# Reading an antibody interface on an ASCH domain protein

The antibody covered a surface made of two helical stretches, a short strand and the adjoining loops of an ASCH domain-containing protein from the Terrabacteria group. Exposed leucines sat there among charged and polar side chains.

Target sequence: MADKNFYIKFYKDIIPEILVGKKTLEVRPRSLSFLKKAQNSEYAYLTYGPRFGAPTVFAKAKIEDVEVRPFESVTEDDLVQIGYDWSNRPREEFINEYTDWFSKELDKGYEPVWVHFNVTESYDSDMER

Starting Fv, heavy and light variable domains: VH: QVQLVQSGAELKKPGSSVKVSCKASGYTFTSYYMNWVKQAPGQGLEWIGRILPVNGKTHYNQDFKDKATLTVDKSTNTAYMELSSLRSEDTAVYYCARSGNYSLGDWGQGTLVTVSS VL: DIQMTQSPSTLSASVGDRVTITCKASENIEEMLSWYQQKPGKAPKLLIYGADMLQTGVPSRFSGSGSGTDFTLTISSLQPDDFATYYCGQTYGGQLTFGQGTKVEVK

Co-folded model of the target and the binder:
């Protein structure tokens, strides 16, 4: 979708947690282009799909807050909202895995962008887990 | 509302040290880098360094690494900058400033440190 | 070290003028450039981050542009409250360096 809308793409495995409101926070170290779109948008369109194909929108979410702060600042409440069962794992494990996963972005000086969202619409689509 | 309130002006002799405080309120103190910035009289802004309160991690401007020491007290939401071996060229206003959005969005009122014989 | 060069150093202007201040980085800093306003005896105030994003509460007569090495702050119609010194600052690679400042003073 090549337009002004703000999109966040997810792997299929987390979609159930998003749709039931268990996952309400996504964090990625992103370029200023991503931060600017997030801050200028009232809504995010949540997508999934193949790496090089057209994405499928599965939900619309209201953006509740956008923060820029390091992974080391993660709180227990953040871990609950991120999902993936992170609230039951050591906080340091989250920091280490995300720092390793995004090491290229962090080396450029990109900072983690934390997007708080609340799903307001879900769409009937051909989603399969 | 974010507020950063700094300690009062200091008059110091060469060779002594000074510790400037910055008390934060209105946000989660532990979650954002606190920066320190120097402005000598009639001069521009010079970044000293920053500290992340949650773990005390610091980054220093190389020009200040042997001059400034940054610390925090999480129990009082207060950041500190200590300047050692004071010289006349250390006379300046020193600001604390909170990082956010790839910038310094919130600033303390400044603390004048005067070093004179 | 990334050096930031501001121009002009001093600018005389009248209320209602369009004011343009430039900032040049010695290396490509992408869009990691901010603009600050400082009045005598006061702390700096963030005006613009990310080269062109207006900080909350800043009047829309302020705008920023540029990427890479060349950046511009524009005041579309100067107001009495805008006589101040302006600084650019960059955060690429975790470093923070400022330009030397541009004083905007009454003509």
């Amino acid at each position: 979708m090549a337009d002004k809308n703000f999109y966040i793409k997810f792997y299929k495995d987390i979609i159930p947690e998003i749709l039931v409101g268990k996952k309400t926070l996504e964090v990625r170290p992103r370029s200023l282009s991503f931060l600017k779109k997030a801050q200028n948008s009232e809504y995010a369109y949540l997508t999934y799909g193949p790496r090089f194909g057209a994405p499928t929108v599965f939900a619309k979410a209201k953006i509740e807050d956008v923060e820029v702060r390091p992974f080391e600042s993660v709180t227990e409440d953040d871990l609950v909202q991120i999902g993936y069962d992170w609230s039951n794992r050591p906080r340091e494990e989250f920091i280490n895995e995300y720092t390793d996963w995004f090491s290229k972005e962090l080396d450029k000086g990109y900072e983690p962008v934390w997007v708080h969202f609340n799903v307001t619409e879900s769409y009937d689509s051909d989603m399969e887990r | 509302q974010v507020q950063l309130v700094q300690s009062g002006a200091e008059l110091k002799k060469p060779g002594s040290s000074v510790k400037v405080s910055c008390k934060a309120s209105g946000y989660t103190f532990t979650s954002y880098y606190m920066n320190w910035v120097k402005q000598a009289p009639g001069q521009g802004l010079e970044w000293i360094g920053r500290i992340l309160p949650v773990n005390g991690k610091t980054h220093y401007n190389q020009d200040f690494k042997d001059k400034a020491t940054l610390t925090v007290d999480k129990s009082t939401n207060t950041a500190y900058m200590e300047l050692s071996s004071l010289r006349s060229e250390d006379t300046a206003v020193y600001y604390c400033a909170r990082s956010g959005n790839y910038s310094l969005g919130d600033w303390g009122q400044g603390t004048l440190v005067t070093v004179s014989s | 070290d990334i050096q930031m060069t501001q121009s002009p150093s001093t600018l005389s202007a009248s209320v209602g003028d369009r004011v343009t201040i430039t900032c040049k980085a010695s290396e490509n800093i992408e869009e990691m450039l901010s603009w600050y306003q400082q009045k005598p005896g006061k702390a700096p105030k963030l005006l613009i981050y990310g080269a062109d994003m207006l900080q909350t509460g800043v009047p829309s007569r302020f705008s920023g542009s540029g990427s890479g090495t060349d950046f511009t702050l524009t005041i579309s119609s100067l107001q009495p409250d805008d006589f101040a010194t302006y600084y650019c600052g960059q955060t690429y690679g975790g470093q923070l360096t400022f330009g030397q400042g541009t004083k905007v003073e009454v003509k």

Numbering runs sequentially along each chain. Antibody residues are marked heavy or light, and unmarked residues belong to the target. All structures were modeled, so every binding effect here is a prediction rather than a measurement.

At the start, the heavy CDR1 and CDR2 loops lay along E67 to E72. Heavy Y102, in CDR3, sat among L32, L35, V68, Y110 and E111, while the light chain met L32, K36, Q39 and Y110. Each candidate was built on and compared with the template, meaning the best design up to that point.

## The P70 edge and the pocket beside L32

The first candidate combined heavy Y33V, light E31I and light G93Y, and was far inferior by the score. Heavy Y33 had rested against P70, a common pairing of aromatic ring and proline, but the shorter valine found no steady partner. Light I31 traded a salt bridge with K36 for nonpolar contact with L32, and heavy Y102 lost touch with V68. Light Y93 added packing against D107 and K108 and a main-chain hydrogen bond to K108, which apparently could not offset the losses.

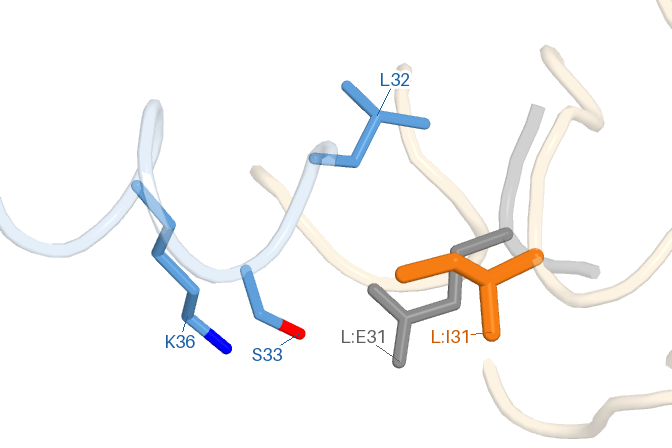
Light E31I beside target L32, S33 and K36, with the old side chain in gray, the new one in orange and target residues in blue. Each close-up shows one of several predicted models, with close polar atoms joined by dashes; the text goes by what most predictions agree on, which may be fewer bonds.

Heavy L52F, heavy Y102W and light M32F together brought a large predicted loss. Heavy L52 had touched P70, light M32 had lain against L32 and Y110, and heavy Y102 had supplemented its packing with hydrogen bonds to the backbone of R30 and E111. The variant could not be placed reliably on the target. Three larger side chains may have crowded the interface, though there were no new contacts to confirm it.

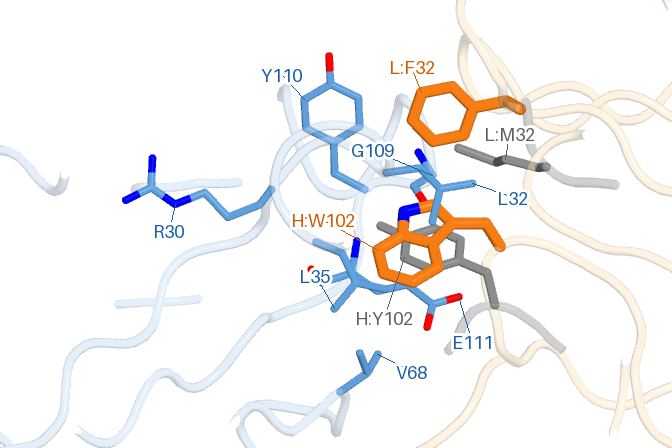
Heavy Y102W and light M32F with target R30, L32, L35, V68 and G109 to E111.

Next came heavy Y33N, heavy Y102Q and light G93Y, a candidate that was inferior by the score. Heavy N33 gave up P70. Heavy Q102 still reached L32 and E111 but lost L35, V68, Y110 and the R30 hydrogen bond, suggesting that a slim polar chain filled the pocket poorly. Heavy Y32 also lost its bond to E67. Light Y93 again engaged D107 and K108, and neighboring light residues added contacts, without making up the difference.

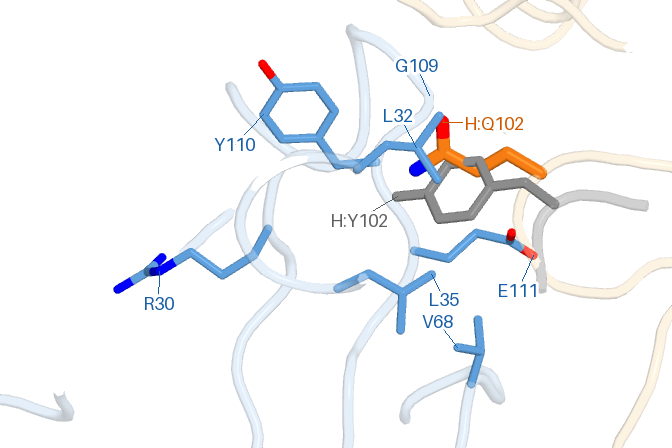
Heavy Y102Q with target R30, L32, L35, V68 and G109 to E111.

## The E67 to S73 stretch and the helix opposite heavy CDR3

Pairing heavy Y32Q with light Y92R produced a predicted gain, and this candidate became the template. Heavy Y32 had hydrogen-bonded to E67. The glutamine bonded to the backbone of V68 instead and stayed against R69. An amide suits an exposed strand edge because it can both donate and accept hydrogen bonds. Light R92 only grazed K108, as the tyrosine had, so its contacts explained little, and neither substitution could take sole credit.

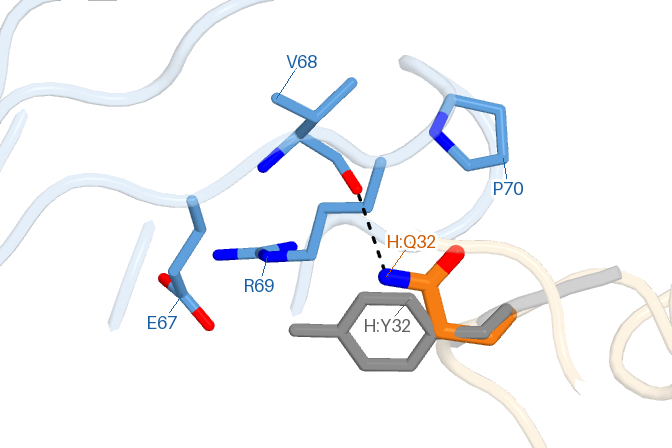
Heavy Y32Q beside target E67, V68, R69 and P70.

A large predicted loss followed from heavy Y33I, heavy N101Q and light E31P. In the template, these positions had supplied the P70 contact, a hydrogen bond to Q39, and both L32 packing and a K36 salt bridge, respectively. No dependable binding arrangement emerged. Proline removed a charge and may have distorted light CDR1, but the other substitutions could also have contributed.

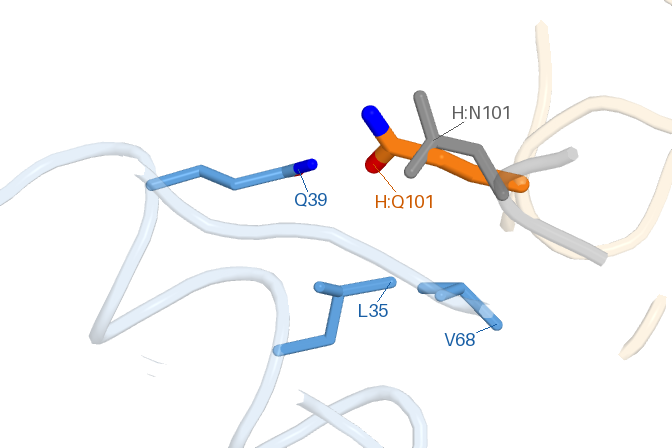
Heavy N101Q, laid onto the earlier design's pose, near target L35, Q39 and V68.

The candidate carrying heavy N55Y, heavy Y102K and light E31D was far inferior by the score. Its position on the target was also uncertain. Heavy N55 had only brushed E72, so the other sites had more to lose. Lysine would have brought a charge among the leucines around heavy position 102, while the shorter light D31 might have struggled to reach both L32 and K36.

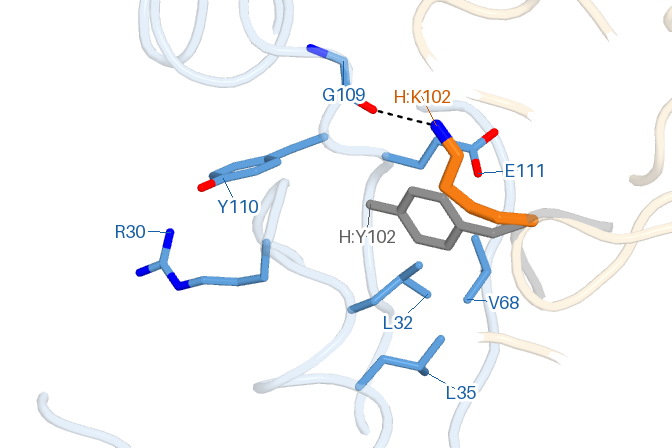
Heavy Y102K with target R30, L32, L35, V68 and G109 to E111.

With heavy S31I, heavy K57N and light G93Y, the design was superior by the score, and all three were carried into the new template. Heavy I31 packed against R69 and S73, which serine had hardly reached; an arginine's aliphatic stem can offer useful nonpolar surface. Light Y93 covered K108 and G109, where glycine had made no steady contact. Heavy N57 gave up the salt bridge to E72, while heavy V54 lost E72 and heavy Y102 lost Y110. The new packing plausibly outweighed these costs.

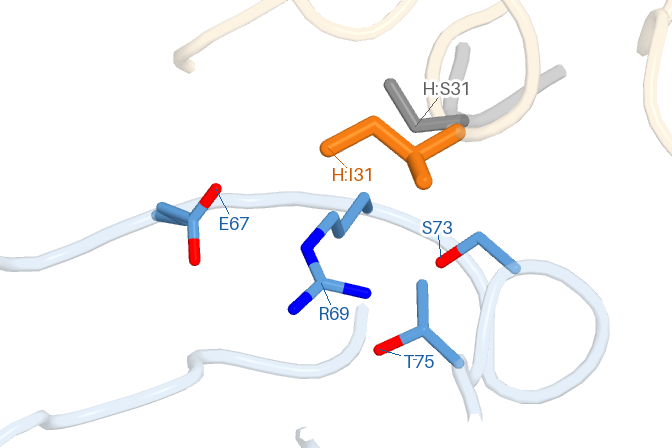
Heavy S31I beside target E67, R69, S73 and T75.

## The light chain around K36 and Y110

Light E30R plus light D52N gave a predicted loss. Light R30 still lay against Y110 but exchanged the hydrogen bond to it for one with the K108 backbone. Light N52 kept a hydrogen bond to K36 in place of the salt bridge, and light M32 picked up G109. Both substitutions made the light chain more positive opposite a surface bearing lysines, a possible reason for the decline.

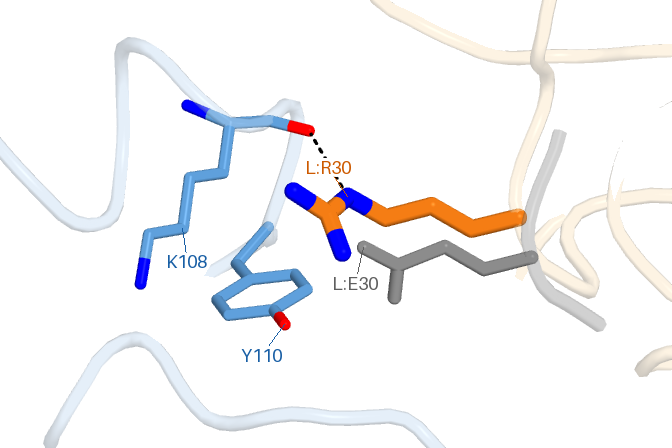
Light E30R beside target K108 and Y110.

Light G50V, light D52Q and light Y93L left the design about level by the score, and the template was retained. Light V50 packed against L32 and K36 in place of glycine's backbone hydrogen bond. Light Q52 touched K36 without a salt bridge, and light L93 kept G109 but not K108. Light M53 gained N40, while light E31 lost L32. The hydrogen bonds from heavy Y102 to R30 and from light Y49 to Q39 also disappeared. Added packing may have balanced these losses, so the light D52 salt bridge did not appear indispensable.

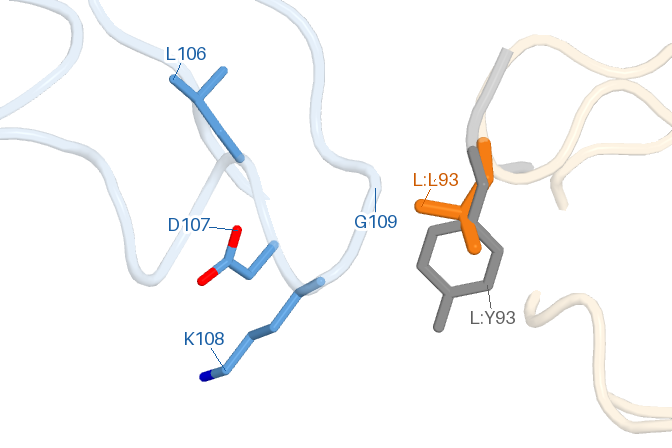
Light Y93L beside target L106, D107, K108 and G109.

## Heavy CDR3 against L32, L35 and V68

Heavy Y33D, heavy Y102S and light E30R made a candidate far inferior by the score. Modeling did not settle on a trustworthy complex. The original residues had engaged P70, the leucine-lined pocket and Y110, respectively. Aspartate and serine offer much less surface than tyrosine, so lost packing was a reasonable but unconfirmed explanation.

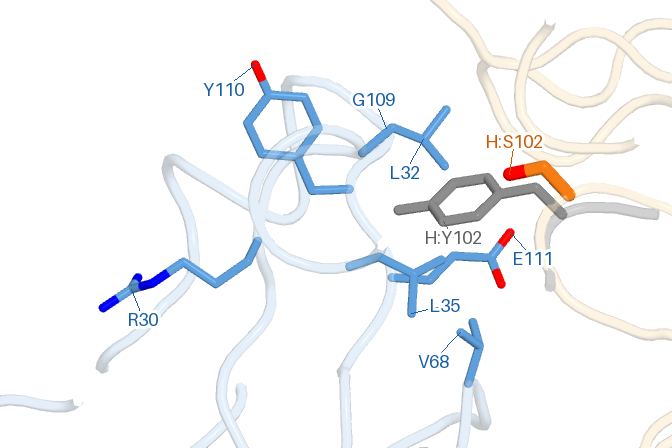
Heavy Y102S, laid onto the earlier design's pose, with target R30, L32, L35, V68 and G109 to E111.

Combining heavy N55E with heavy Y102I led to a large predicted loss. Heavy E55, replacing a residue that scarcely met the target, packed against E72 and formed a salt bridge with R91, and heavy L52 gained S73. Heavy I102 kept L32 and L35 but lost V68, E111 and both backbone hydrogen bonds. Light E30 also lost Y110, and light E31 lost L32. Hydrophobicity alone seemed insufficient in this pocket, although placing heavy E55 next to the acidic E72 might also have cost something.

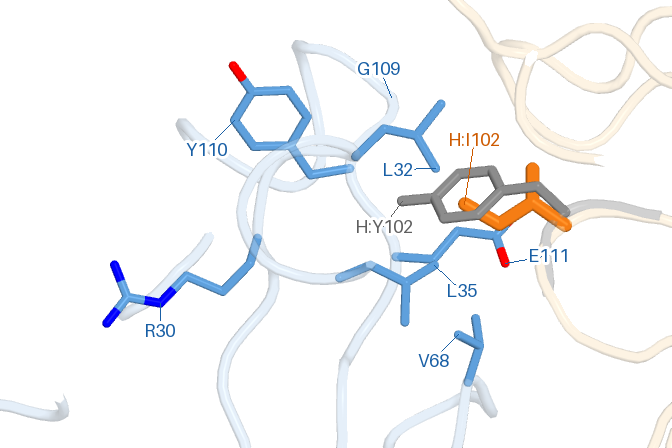
Heavy Y102I with target R30, L32, L35, V68 and G109 to E111.

The set of heavy Y33N, heavy Y102W and light G50T was inferior by the score. Heavy W102 kept the tyrosine's packing partners and added Y110 and V113, but bonded to the G109 backbone instead of R30 and E111. Light T50 preserved the K36 backbone bond and reached L32, which light E31 no longer touched. Light M32 and light M53 gained G109 and N40, respectively, while heavy N33 merely skimmed P70. The pocket could therefore hold tryptophan, and the loss may have come from its different hydrogen bonding or from weaker cover over P70.

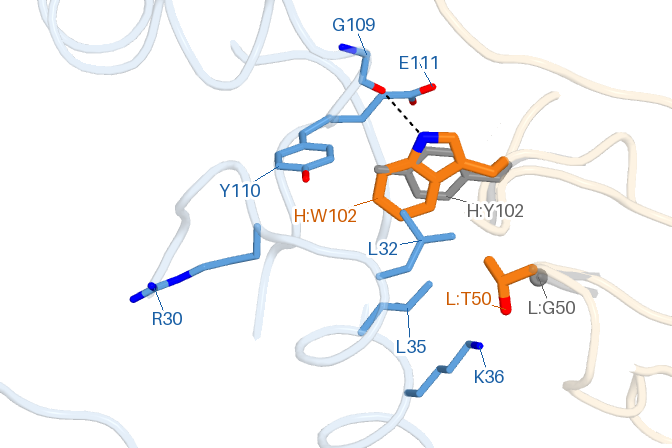
Heavy Y102W and light G50T with target R30, L32, L35, K36 and G109 to E111.

## Heavy CDR1 and light CDR3 at the rim

Reverting to starting residues through heavy I31S, light R92Y and light Y93G resulted in a predicted loss. Heavy S31 lost the packing against R69 and S73. In the template, light R92 had hydrogen-bonded to the K108 backbone, whereas tyrosine hardly touched that residue. Light G93 made its own main-chain bond to K108 but lacked the ring that had covered K108 and G109. Heavy Y102 swapped V68 for Y110, and heavy Q32 and heavy V54 regained R69 and E72, respectively, apparently too little to compensate.

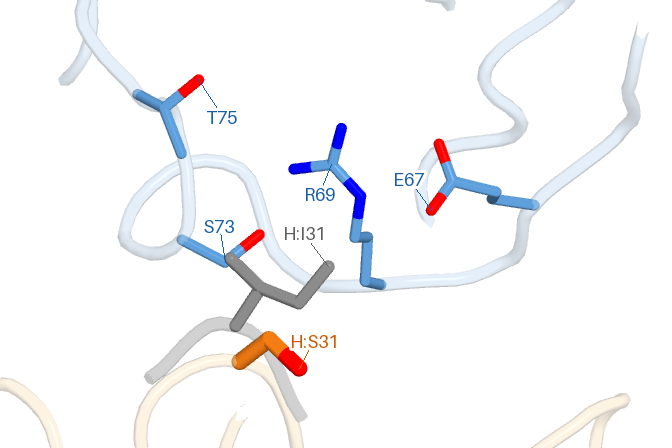
Heavy I31S beside target E67, R69, S73 and T75.

Light R92Y and light Y93G alone were far inferior by the score. Light Y92 packed against K108 and light G93 bonded to its backbone, but the arginine's hydrogen bond and the packing on G109 were gone. This supported the light R92 and Y93 pair without separating their contributions. Keeping heavy I31 gave a larger loss than reverting it too, which the contacts did not explain, so the isoleucine could not be called an independent benefit.

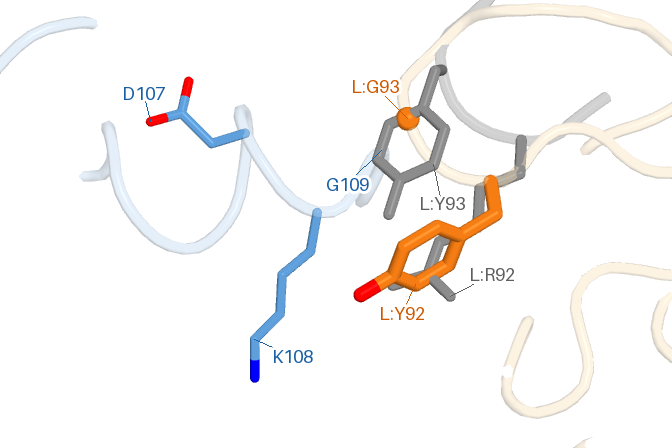
Light Y93G and light R92Y beside target D107, K108 and G109.

## What this surface asked of a binder

The best design overall carried heavy S31I, Y32Q and K57N with light Y92R and G93Y. It was superior to the start by the score, and its interface was modeled with confidence.

Best design: VH: QVQLVQSGAELKKPGSSVKVSCKASGYTFTIQYMNWVKQAPGQGLEWIGRILPVNGNTHYNQDFKDKATLTVDKSTNTAYMELSSLRSEDTAVYYCARSGNYSLGDWGQGTLVTVSS VL: DIQMTQSPSTLSASVGDRVTITCKASENIEEMLSWYQQKPGKAPKLLIYGADMLQTGVPSRFSGSGSGTDFTLTISSLQPDDFATYYCGQTRYGQLTFGQGTKVEVK

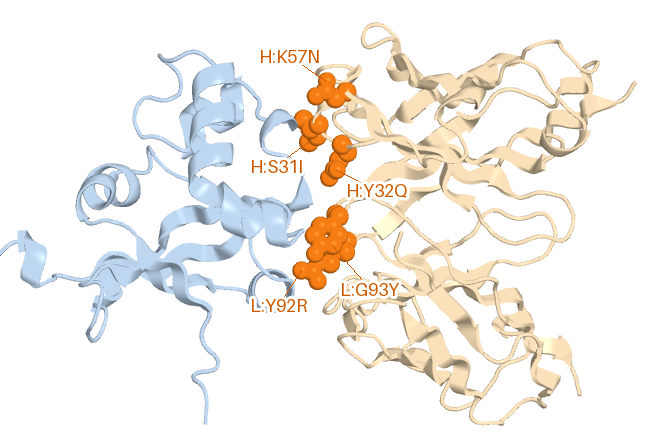
The whole final complex, with the target in pale blue, the binder in pale orange and side chains that differ from the start as orange spheres.

The predictions favored tyrosine at heavy 102, where one side chain packed among L32, L35 and V68 and hydrogen-bonded to the target backbone. They also favored heavy Y33 over P70 and light E31 reaching L32 and K36. Every candidate that replaced one of these three lost ground, though always with other substitutions present.

Around that core, the models favored arginine and tyrosine at light 92 and 93 against K108 and G109. They were consistent with an amide at heavy 32 for the V68 backbone, heavy N101 for Q39, and light E30 and M32 against Y110. The heavy K57 salt bridge was expendable, and light 50, 52 and 93 tolerated one joint exchange. The predictions argued against shrinking the two heavy-chain tyrosines, enlarging several interface residues at once, or making the light chain more positive at positions 30 and 52 together.